# Side-chain choices in a minibinder against an N-acetyltransferase domain

Target, from an N-acetyltransferase domain-containing protein of Bacillota: MNHHKLIITQYNAKYAEQTVDMWRDSKEQAIGQKEIHSFENHVYFLNHILPEQFQIDLALIDEKVVGMIVYNEMEISQLYIHIDYQGIGIGHSLLDKVKAQSSGRLTLYTFEVNENAQRFYEKHGFEIIGRGHENEENLPDIQYEWISKKML

Starting minibinder, 94 residues: GMSLEERIEQFRYEFLRVKFEKISDKEYFEEKLEELKEIAEEEDAPEELRKKIEAVETRLMFALVFKAPRLLGDISEEELERKRRKMRGNYFEF

The predicted pose of the binder on its target:
Amino acid sequence: MNHHKLIITQYNAKYAEQTVDMWRDSKEQAIGQKEIHSFENHVYFLNHILPEQFQIDLALIDEKVVGMIVYNEMEISQLYIHIDYQGIGIGHSLLDKVKAQSSGRLTLYTFEVNENAQRFYEKHGFEIIGRGHENEENLPDIQYEWISKKML
Amino acid sequence: GMSLEERIEQFRYEFLRVKFEKISDKEYFEEKLEELKEIAEEEDAPEELRKKIEAVETRLMFALVFKAPRLLGDISEEELERKRRKMRGNYFEF
């Protein structure tokens, strides 16, 4: 694996297909289900729906999309890391930027089957505040909350 | 007349240009979607075209729920957030 310089930048539509490829592969690996929506609709969602409520940042290595985070001042909607680049700190780098731009409180959901994501968020100061199953995948999920020490 | 495939492409073309400012915008695309489904049933359309119709239906629902929720009628803020969360899917990280 090539460990060149990591760049975090604002999403640009020229990366749409790479981003959706990575998103779908990483999600399917994590939860064991095929993506419900077509690739084209996933691109439409990324380009035209998510920006209505969120900012989108990418992590790049040599113009390759290796991570994506979708967020605003109050919540993280999506966070995915390329399968071949997991476990080397990319998620932490994306999350640190989002915490710095937050209101001081962030919430998110992750699936119960995704034990790696649970360990990641708990390691980075998130605590469980709820559980449910209201999602397209109809899988148990966990709601997490992080509160900045400045807010305490 | 227009073939089913041409009607689907016309739907996509018009959809890219709509702003969903009025209930009539929503009603227009709902009627067009119903027409596509009726034609597909009458002609026993191949799976490829049926999937294209499903795709444009999904895009219509995304736009109404996320861009123009006021056109959905008497939907509570709680129910709207439940729909949005369900349609976004859950999120996870590695």
């Amino acid at each position: 694996m090539n460990h060149h310089k990591l760049i975090i930048t604002q999403y640009n539509a020229k990366y749409a297909e790479q981003t959706v490829d990575m998103w779908r592969d990483s999600k399917e690996q994590a939860i064991g289900q095929k993506e419900i929506h077509s690739f084209e609709n996933h691109v439409y969602f990324l380009n035209h729906i998510l920006p209505e409520q969120f900012q989108i940042d990418l992590a790049l290595i040599d113009e390759k999309v290796v991570g994506m985070i979708v967020y605003n001042e109050m919540e993280i909607s999506q966070l995915y890391i390329h399968i071949d680049y997991q476990g080397i700190g990319i998620g932490h780098s994306l999350l640190d930027k989002v915490k710095a731009q937050s209101s001081g409180r962030l919430t998110l959901y992750t699936f119960e089957v995704n034990e790696n994501a649970q360990r990641f968020y708990e390691k980075h100061g998130f605590e469980i505040i709820g559980r449910g199953h209201e999602n397209e995948e109809n899988l148990p999920d966990i709601q997490y909350e992080w509160i900045s020490k400045k807010m305490l | 007349g227009m073939s089913l495939e041409e009607r689907i492409e016309q739907f996509r073309y018009e959809f890219l240009r709509v702003k969903f400012e009025k209930i009539s915008d929503k009603e227009y695309f709902e009627e067009k979607l119903e027409e596509l489904k009726e034609i597909a049933e009458e002609e026993d359309a191949p799976e490829e075209l049926r999937k294209k119709i499903e795709a444009v239906e999904t895009r219509l629902m995304f736009a109404l729920v996320f861009k123009a929720p006021r056109l959905l009628g008497d939907i509570s803020e709680e129910e709207l957030e439940r729909k949005r969360r369900k349609m976004r899917g859950n999120y996870f990280e590695f």

The target site includes a helical surface around N41, Y44, F45 and I49, strands carrying L79 and Y109, and a loop around E134. All structures and outcomes here are computed rather than measured, and real binding may differ. Each mutant is compared with the parent sequence, meaning the best design up to that point.

## 1. R82K/E93L

Problem: What happens when the binder takes R82K in helix 4 and E93L in its C-terminal tail?

Solution: Predicted binding stays about the same. The pair keeps one positive charge and replaces an acid with a hydrophobic group, but neither design settles into a reliable position on the target, so contacts cannot be compared. Neither substitution is kept.

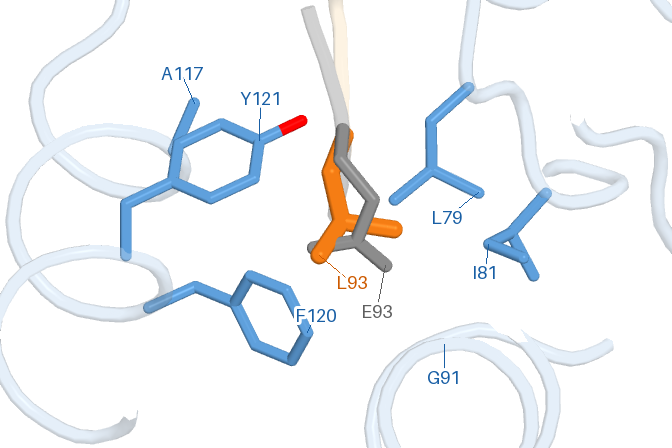
E93L with target L79, I81, F120 and Y121, showing the old side chain in gray, the new one in orange and target residues in blue. Only one of the repeated predictions is pictured each time, with dashes for its possible hydrogen bonds; the text follows the consensus of the predictions, so the two can differ.

## 2. R59Q

Problem: How does R59Q, in binder helix 3, affect binding?

Solution: It is predicted to strengthen binding, and this mutant becomes the parent sequence. The arginine version has no dependable placement, whereas Q59 hydrogen-bonds to target N41 and rests against target Y44. A shorter, neutral amide probably fits this partly polar, partly aromatic spot better.

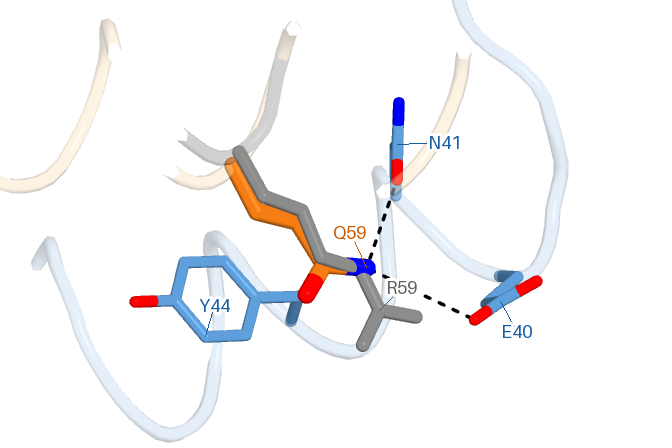
R59Q beside target E40, N41 and Y44.

## 3. F92H

Problem: What does F92H do in the binder's tail?

Solution: Expected affinity hardly changes, and F92 stays. Phenylalanine lies against target K27, I31, Y80, F111 and N114, while the more polar histidine only grazes target residues such as L79, Y80 and Y121. The contacts do not explain why this costs so little.

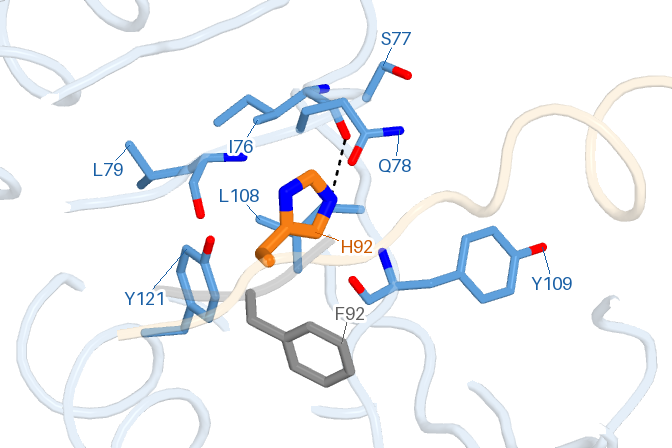
F92H with target Q78, L79, Y109 and Y121.

## 4. F62W

Problem: What follows from enlarging an aromatic ring in binder helix 3 with F62W?

Solution: The substitution is expected to enhance affinity and is carried forward. Tryptophan keeps phenylalanine's contacts with target H37, Y44, F45 and I49 and also reaches N41. Its broader ring plausibly covers this patch more fully, although contacts elsewhere shift too: binder F66, for example, trades target F45 for Q53.

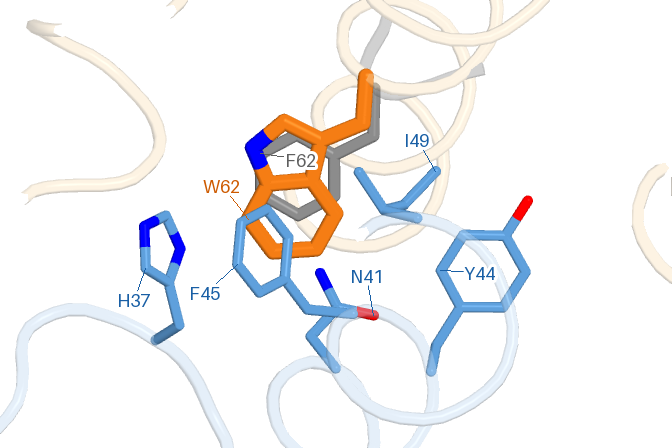
F62W among target H37, N41, Y44, F45 and I49.

## 5. R85E

Problem: How does the charge reversal R85E in binder helix 4 fare?

Solution: It is predicted to weaken binding, so R85 remains. Arginine both hydrogen-bonds to and lies against target Y109, which glutamate scarcely reaches. Binder R82 also loses its salt bridge to target E134, suggesting that an acid is poorly suited beside this acidic target loop.

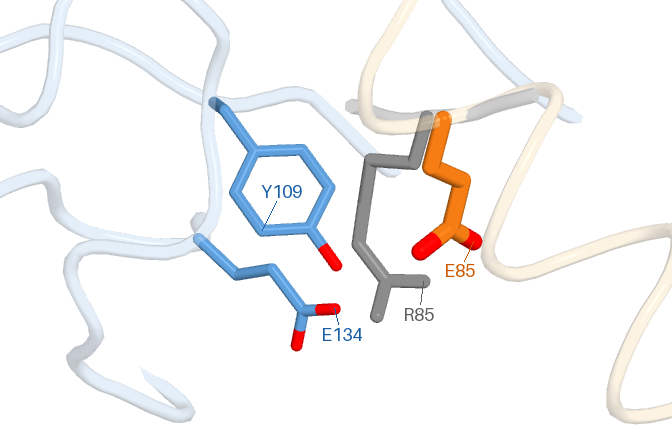
R85E near target Y109 and E134.

## 6. R88L/E93G

Problem: What is the combined effect of R88L in binder helix 4 and E93G in the tail?

Solution: Together they are expected to enhance affinity, and both enter the parent sequence. L88 gives up arginine's salt bridge to target E75 but retains packing with target F45 and F54 and a backbone hydrogen bond to Q78. G93 sheds glutamate's contacts with target S26, A30 and N114 while preserving the backbone pairing with L79. Leucine may suit the aromatic patch, and glycine may let the tail bend more easily, but neither can be credited alone.

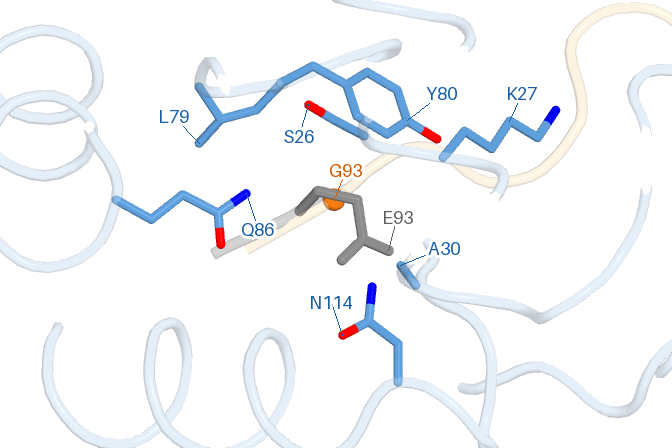
E93G with target S26, A30, L79 and N114.

## 7. F92S

Problem: How does the binder's tail respond to a small polar residue, F92S?

Solution: Binding is predicted to be much the same, and serine is not adopted. Both residues touch target L79 and Y121 and make a backbone hydrogen bond to N114. Serine adds hydrogen bonds to target T110 and Y121, which may offset the missing ring.

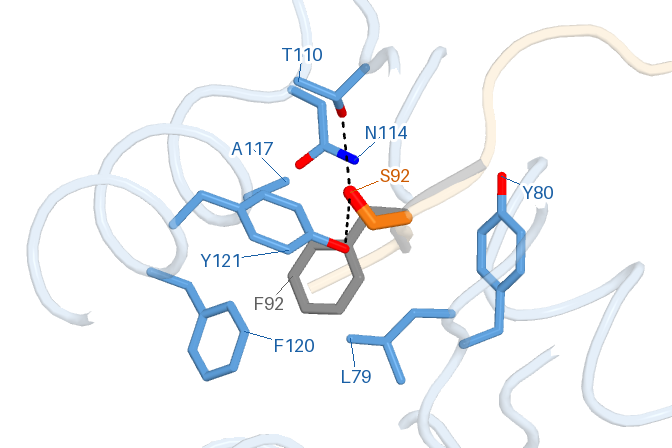
F92S among target L79, T110, N114 and Y121.

## 8. Y91V

Problem: What about Y91V, one position earlier in the tail?

Solution: There is little change in expected affinity, so Y91 stays. Tyrosine sits against target Q78 and Y80 and pairs its backbone with L79, whereas valine only brushes these residues and F111. This arrangement of the tyrosine apparently contributes little.

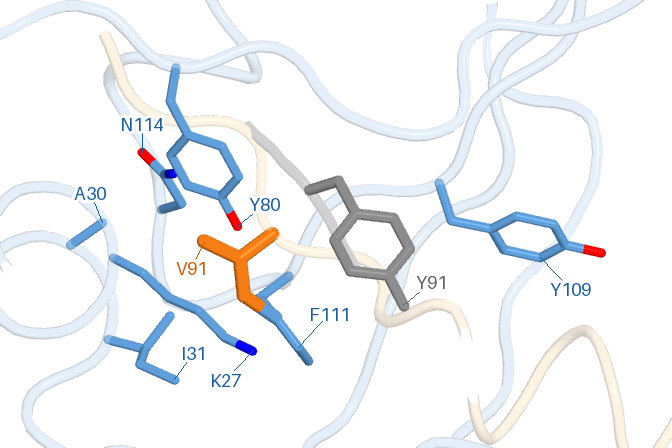
Y91V with target K27, Y80, Y109 and F111.

## 9. A55D

Problem: What does A55D, adding an acid to binder helix 3, do?

Solution: This mutant is predicted to strengthen binding and becomes the parent sequence. Alanine offers only a backbone hydrogen bond to target N41. Aspartate keeps it, packs against that residue and hydrogen-bonds to target S38. These gains seem to outweigh the nearby negative charge of target E40.

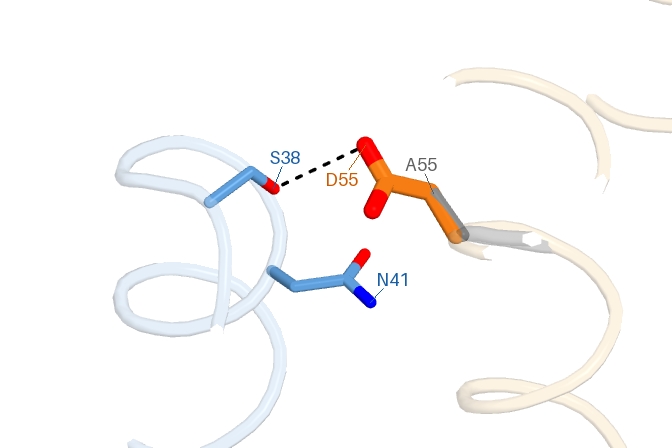
A55D beside target S38 and N41.

## 10. F66P

Problem: How does F66P, farther along binder helix 3, affect affinity?

Solution: It is expected to reduce affinity sharply and is discarded. Phenylalanine contacts target I49 and Q53, while proline retains only Q53. Proline also lacks the backbone NH needed for helical hydrogen bonding, so it may distort the helix. New contacts elsewhere, including a salt bridge from binder R84 to target E75, do not compensate.

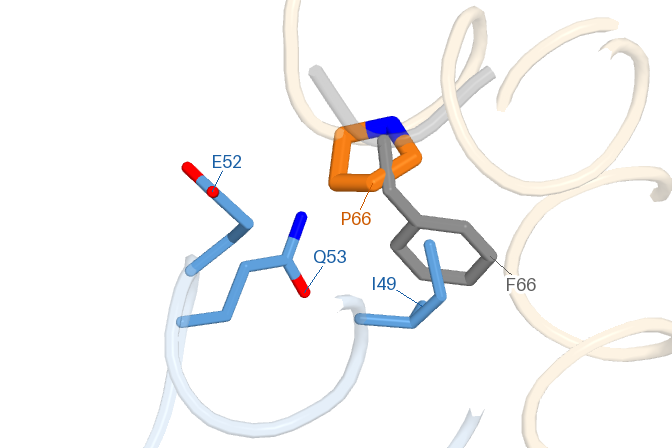
F66P near target I49, E52 and Q53.

## 11. D55N

Problem: What happens when D55N removes the charge at binder position 55?

Solution: Predicted binding holds about level, and D55 is retained. Asparagine preserves the contacts with target S38 and N41 and replaces the repulsion from E40 with a hydrogen bond, though binder K86 loses its backbone pairing with target E136. Hydrogen bonding at position 55 probably matters more than charge.

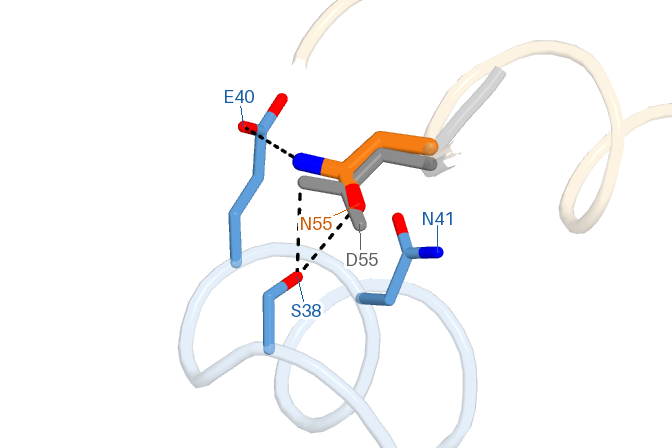
D55N beside target S38, E40 and N41.

## 12. Y91V

Problem: How does Y91V fare in the parent sequence that carries D55?

Solution: Affinity is again expected to be similar, and tyrosine stays. Here Y91 leans on target Y109, while valine nestles among target I76, S77, Q78, L79, L108 and Y121, with backbone hydrogen bonds to Y109 and T110. Binder K86 loses its bond to target E136. Such different placements of the same valine suggest a mobile tail.

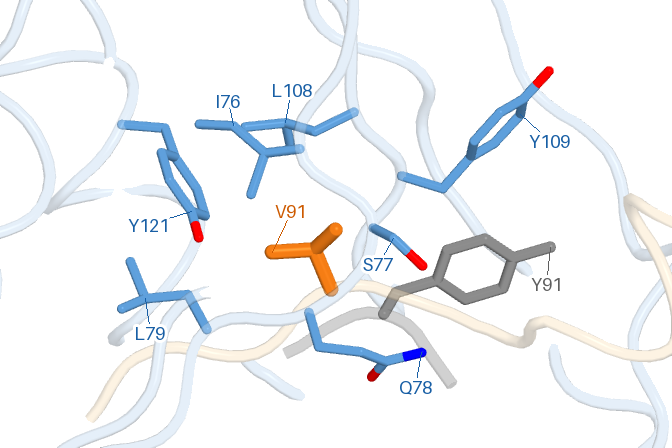
Y91V among target I76, L79, L108, Y109 and Y121.

## 13. W62F

Problem: What is the effect of returning to phenylalanine in binder helix 3 with W62F?

Solution: The reversal is predicted to weaken binding, so W62 stays. The smaller ring still meets target H37, Y44, F45 and I49 but no longer N41, and binder F66 loses target Q53. This mirrors mutant 4 and supports the value of tryptophan's reach.

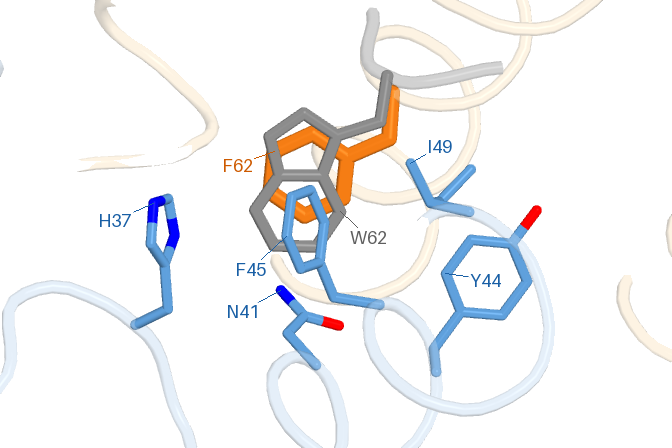
W62F with target H37, N41, Y44, F45 and I49.

## 14. L16V/W62F

Problem: What if L16V, in binder helix 1, accompanies W62F?

Solution: The pair is expected to reduce affinity greatly and is not kept. Position 62 again loses target N41, and valine lacks even leucine's faint contact with target Y44. Since W62F alone costs less, L16V appears to add harm in this combination. So faint a contact hardly explains it, but β-branched valine may support the binder's helix less well.

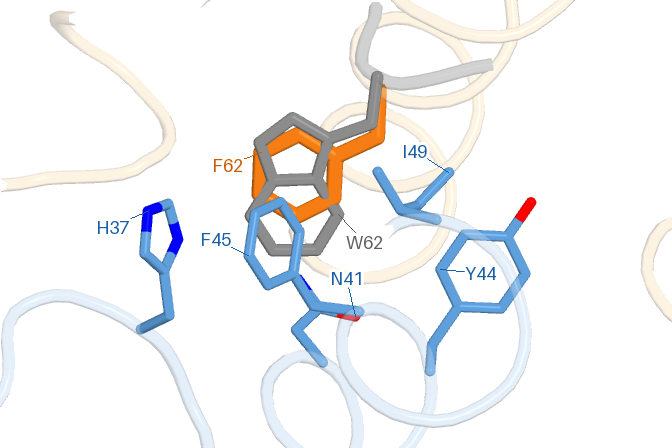
W62F in the double mutant, with target H37, N41, Y44, F45 and I49.

## 15. W62M

Problem: How does a flexible hydrophobic side chain, W62M, behave in binder helix 3?

Solution: Methionine is predicted to weaken binding, leaving the parent sequence unchanged. It keeps target Y44, F45 and I49 but misses H37 and N41. A slender chain seems unable to span the surface that the flat indole ring covers.

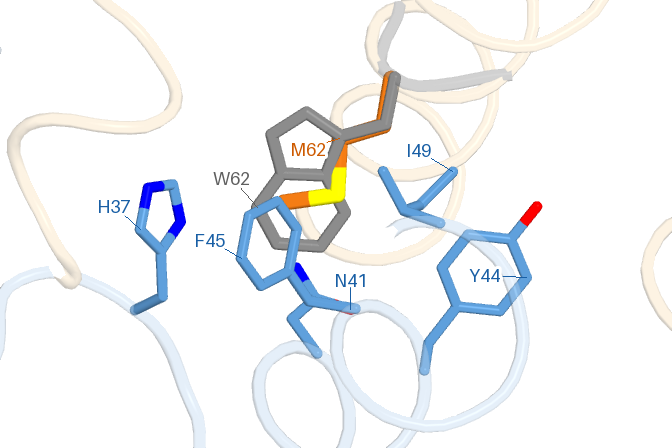
W62M among target H37, N41, Y44, F45 and I49.

## 16. F92V

Problem: What does F92V change in the binder's tail?

Solution: Expected affinity is about equal, and F92 remains. In this parent sequence, the ring contacts target I76, Q78, L79, L108, Y109 and T110. Valine meets target Q78, L79 and Y121 and forms a backbone hydrogen bond to T110. As with histidine and serine, the ring appears dispensable.

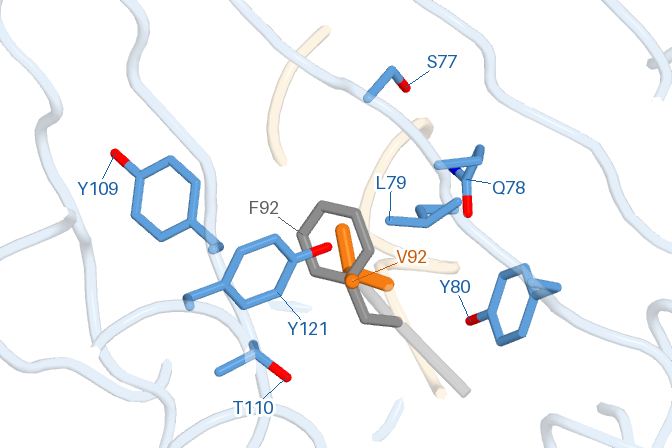
F92V with target Q78, L79, T110 and Y121.

## What the predictions favor

The best design carries A55D/R59Q/F62W/R88L/E93G. It has a confidently modelled interface and is predicted to bind far more strongly than the start.

Its sequence: GMSLEERIEQFRYEFLRVKFEKISDKEYFEEKLEELKEIAEEEDAPEELRKKIEDVETQLMWALVFKAPRLLGDISEEELERKRRKMLGNYFGF

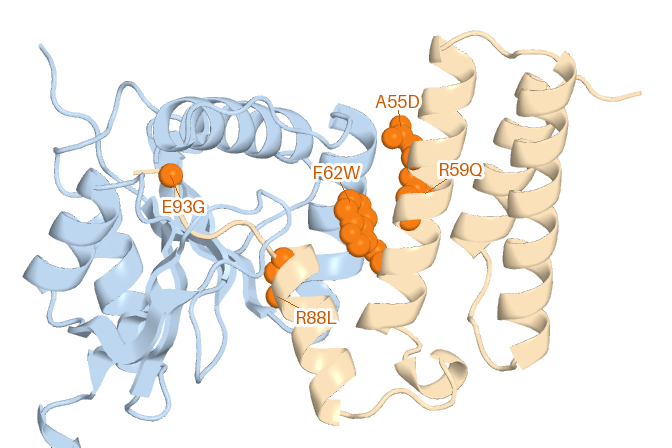
The whole final complex, with the target pale blue, the binder pale orange and side chains that differ from the start as orange spheres.

The predictions favor a binder whose helix 3 matches the target's helical surface. That means a small hydrogen-bonding residue, aspartate or asparagine, at binder position 55 near target S38, and glutamine at 59 facing target N41 and Y44. Tryptophan is preferred at binder position 62, across the largely aromatic patch, with phenylalanine at 66 against target I49 and Q53.

In binder helix 4, they favor arginine at 85 beside target Y109, and leucine at 88 against target F45 and F54 when combined with glycine at binder position 93. The tail pairs its backbone with target L79, while binder positions 91 and 92 tolerate the smaller side chains tried.

The choices to avoid in the binder, on these predictions, are proline at 66, glutamate at 85 and smaller replacements for W62, especially phenylalanine combined with valine at 16.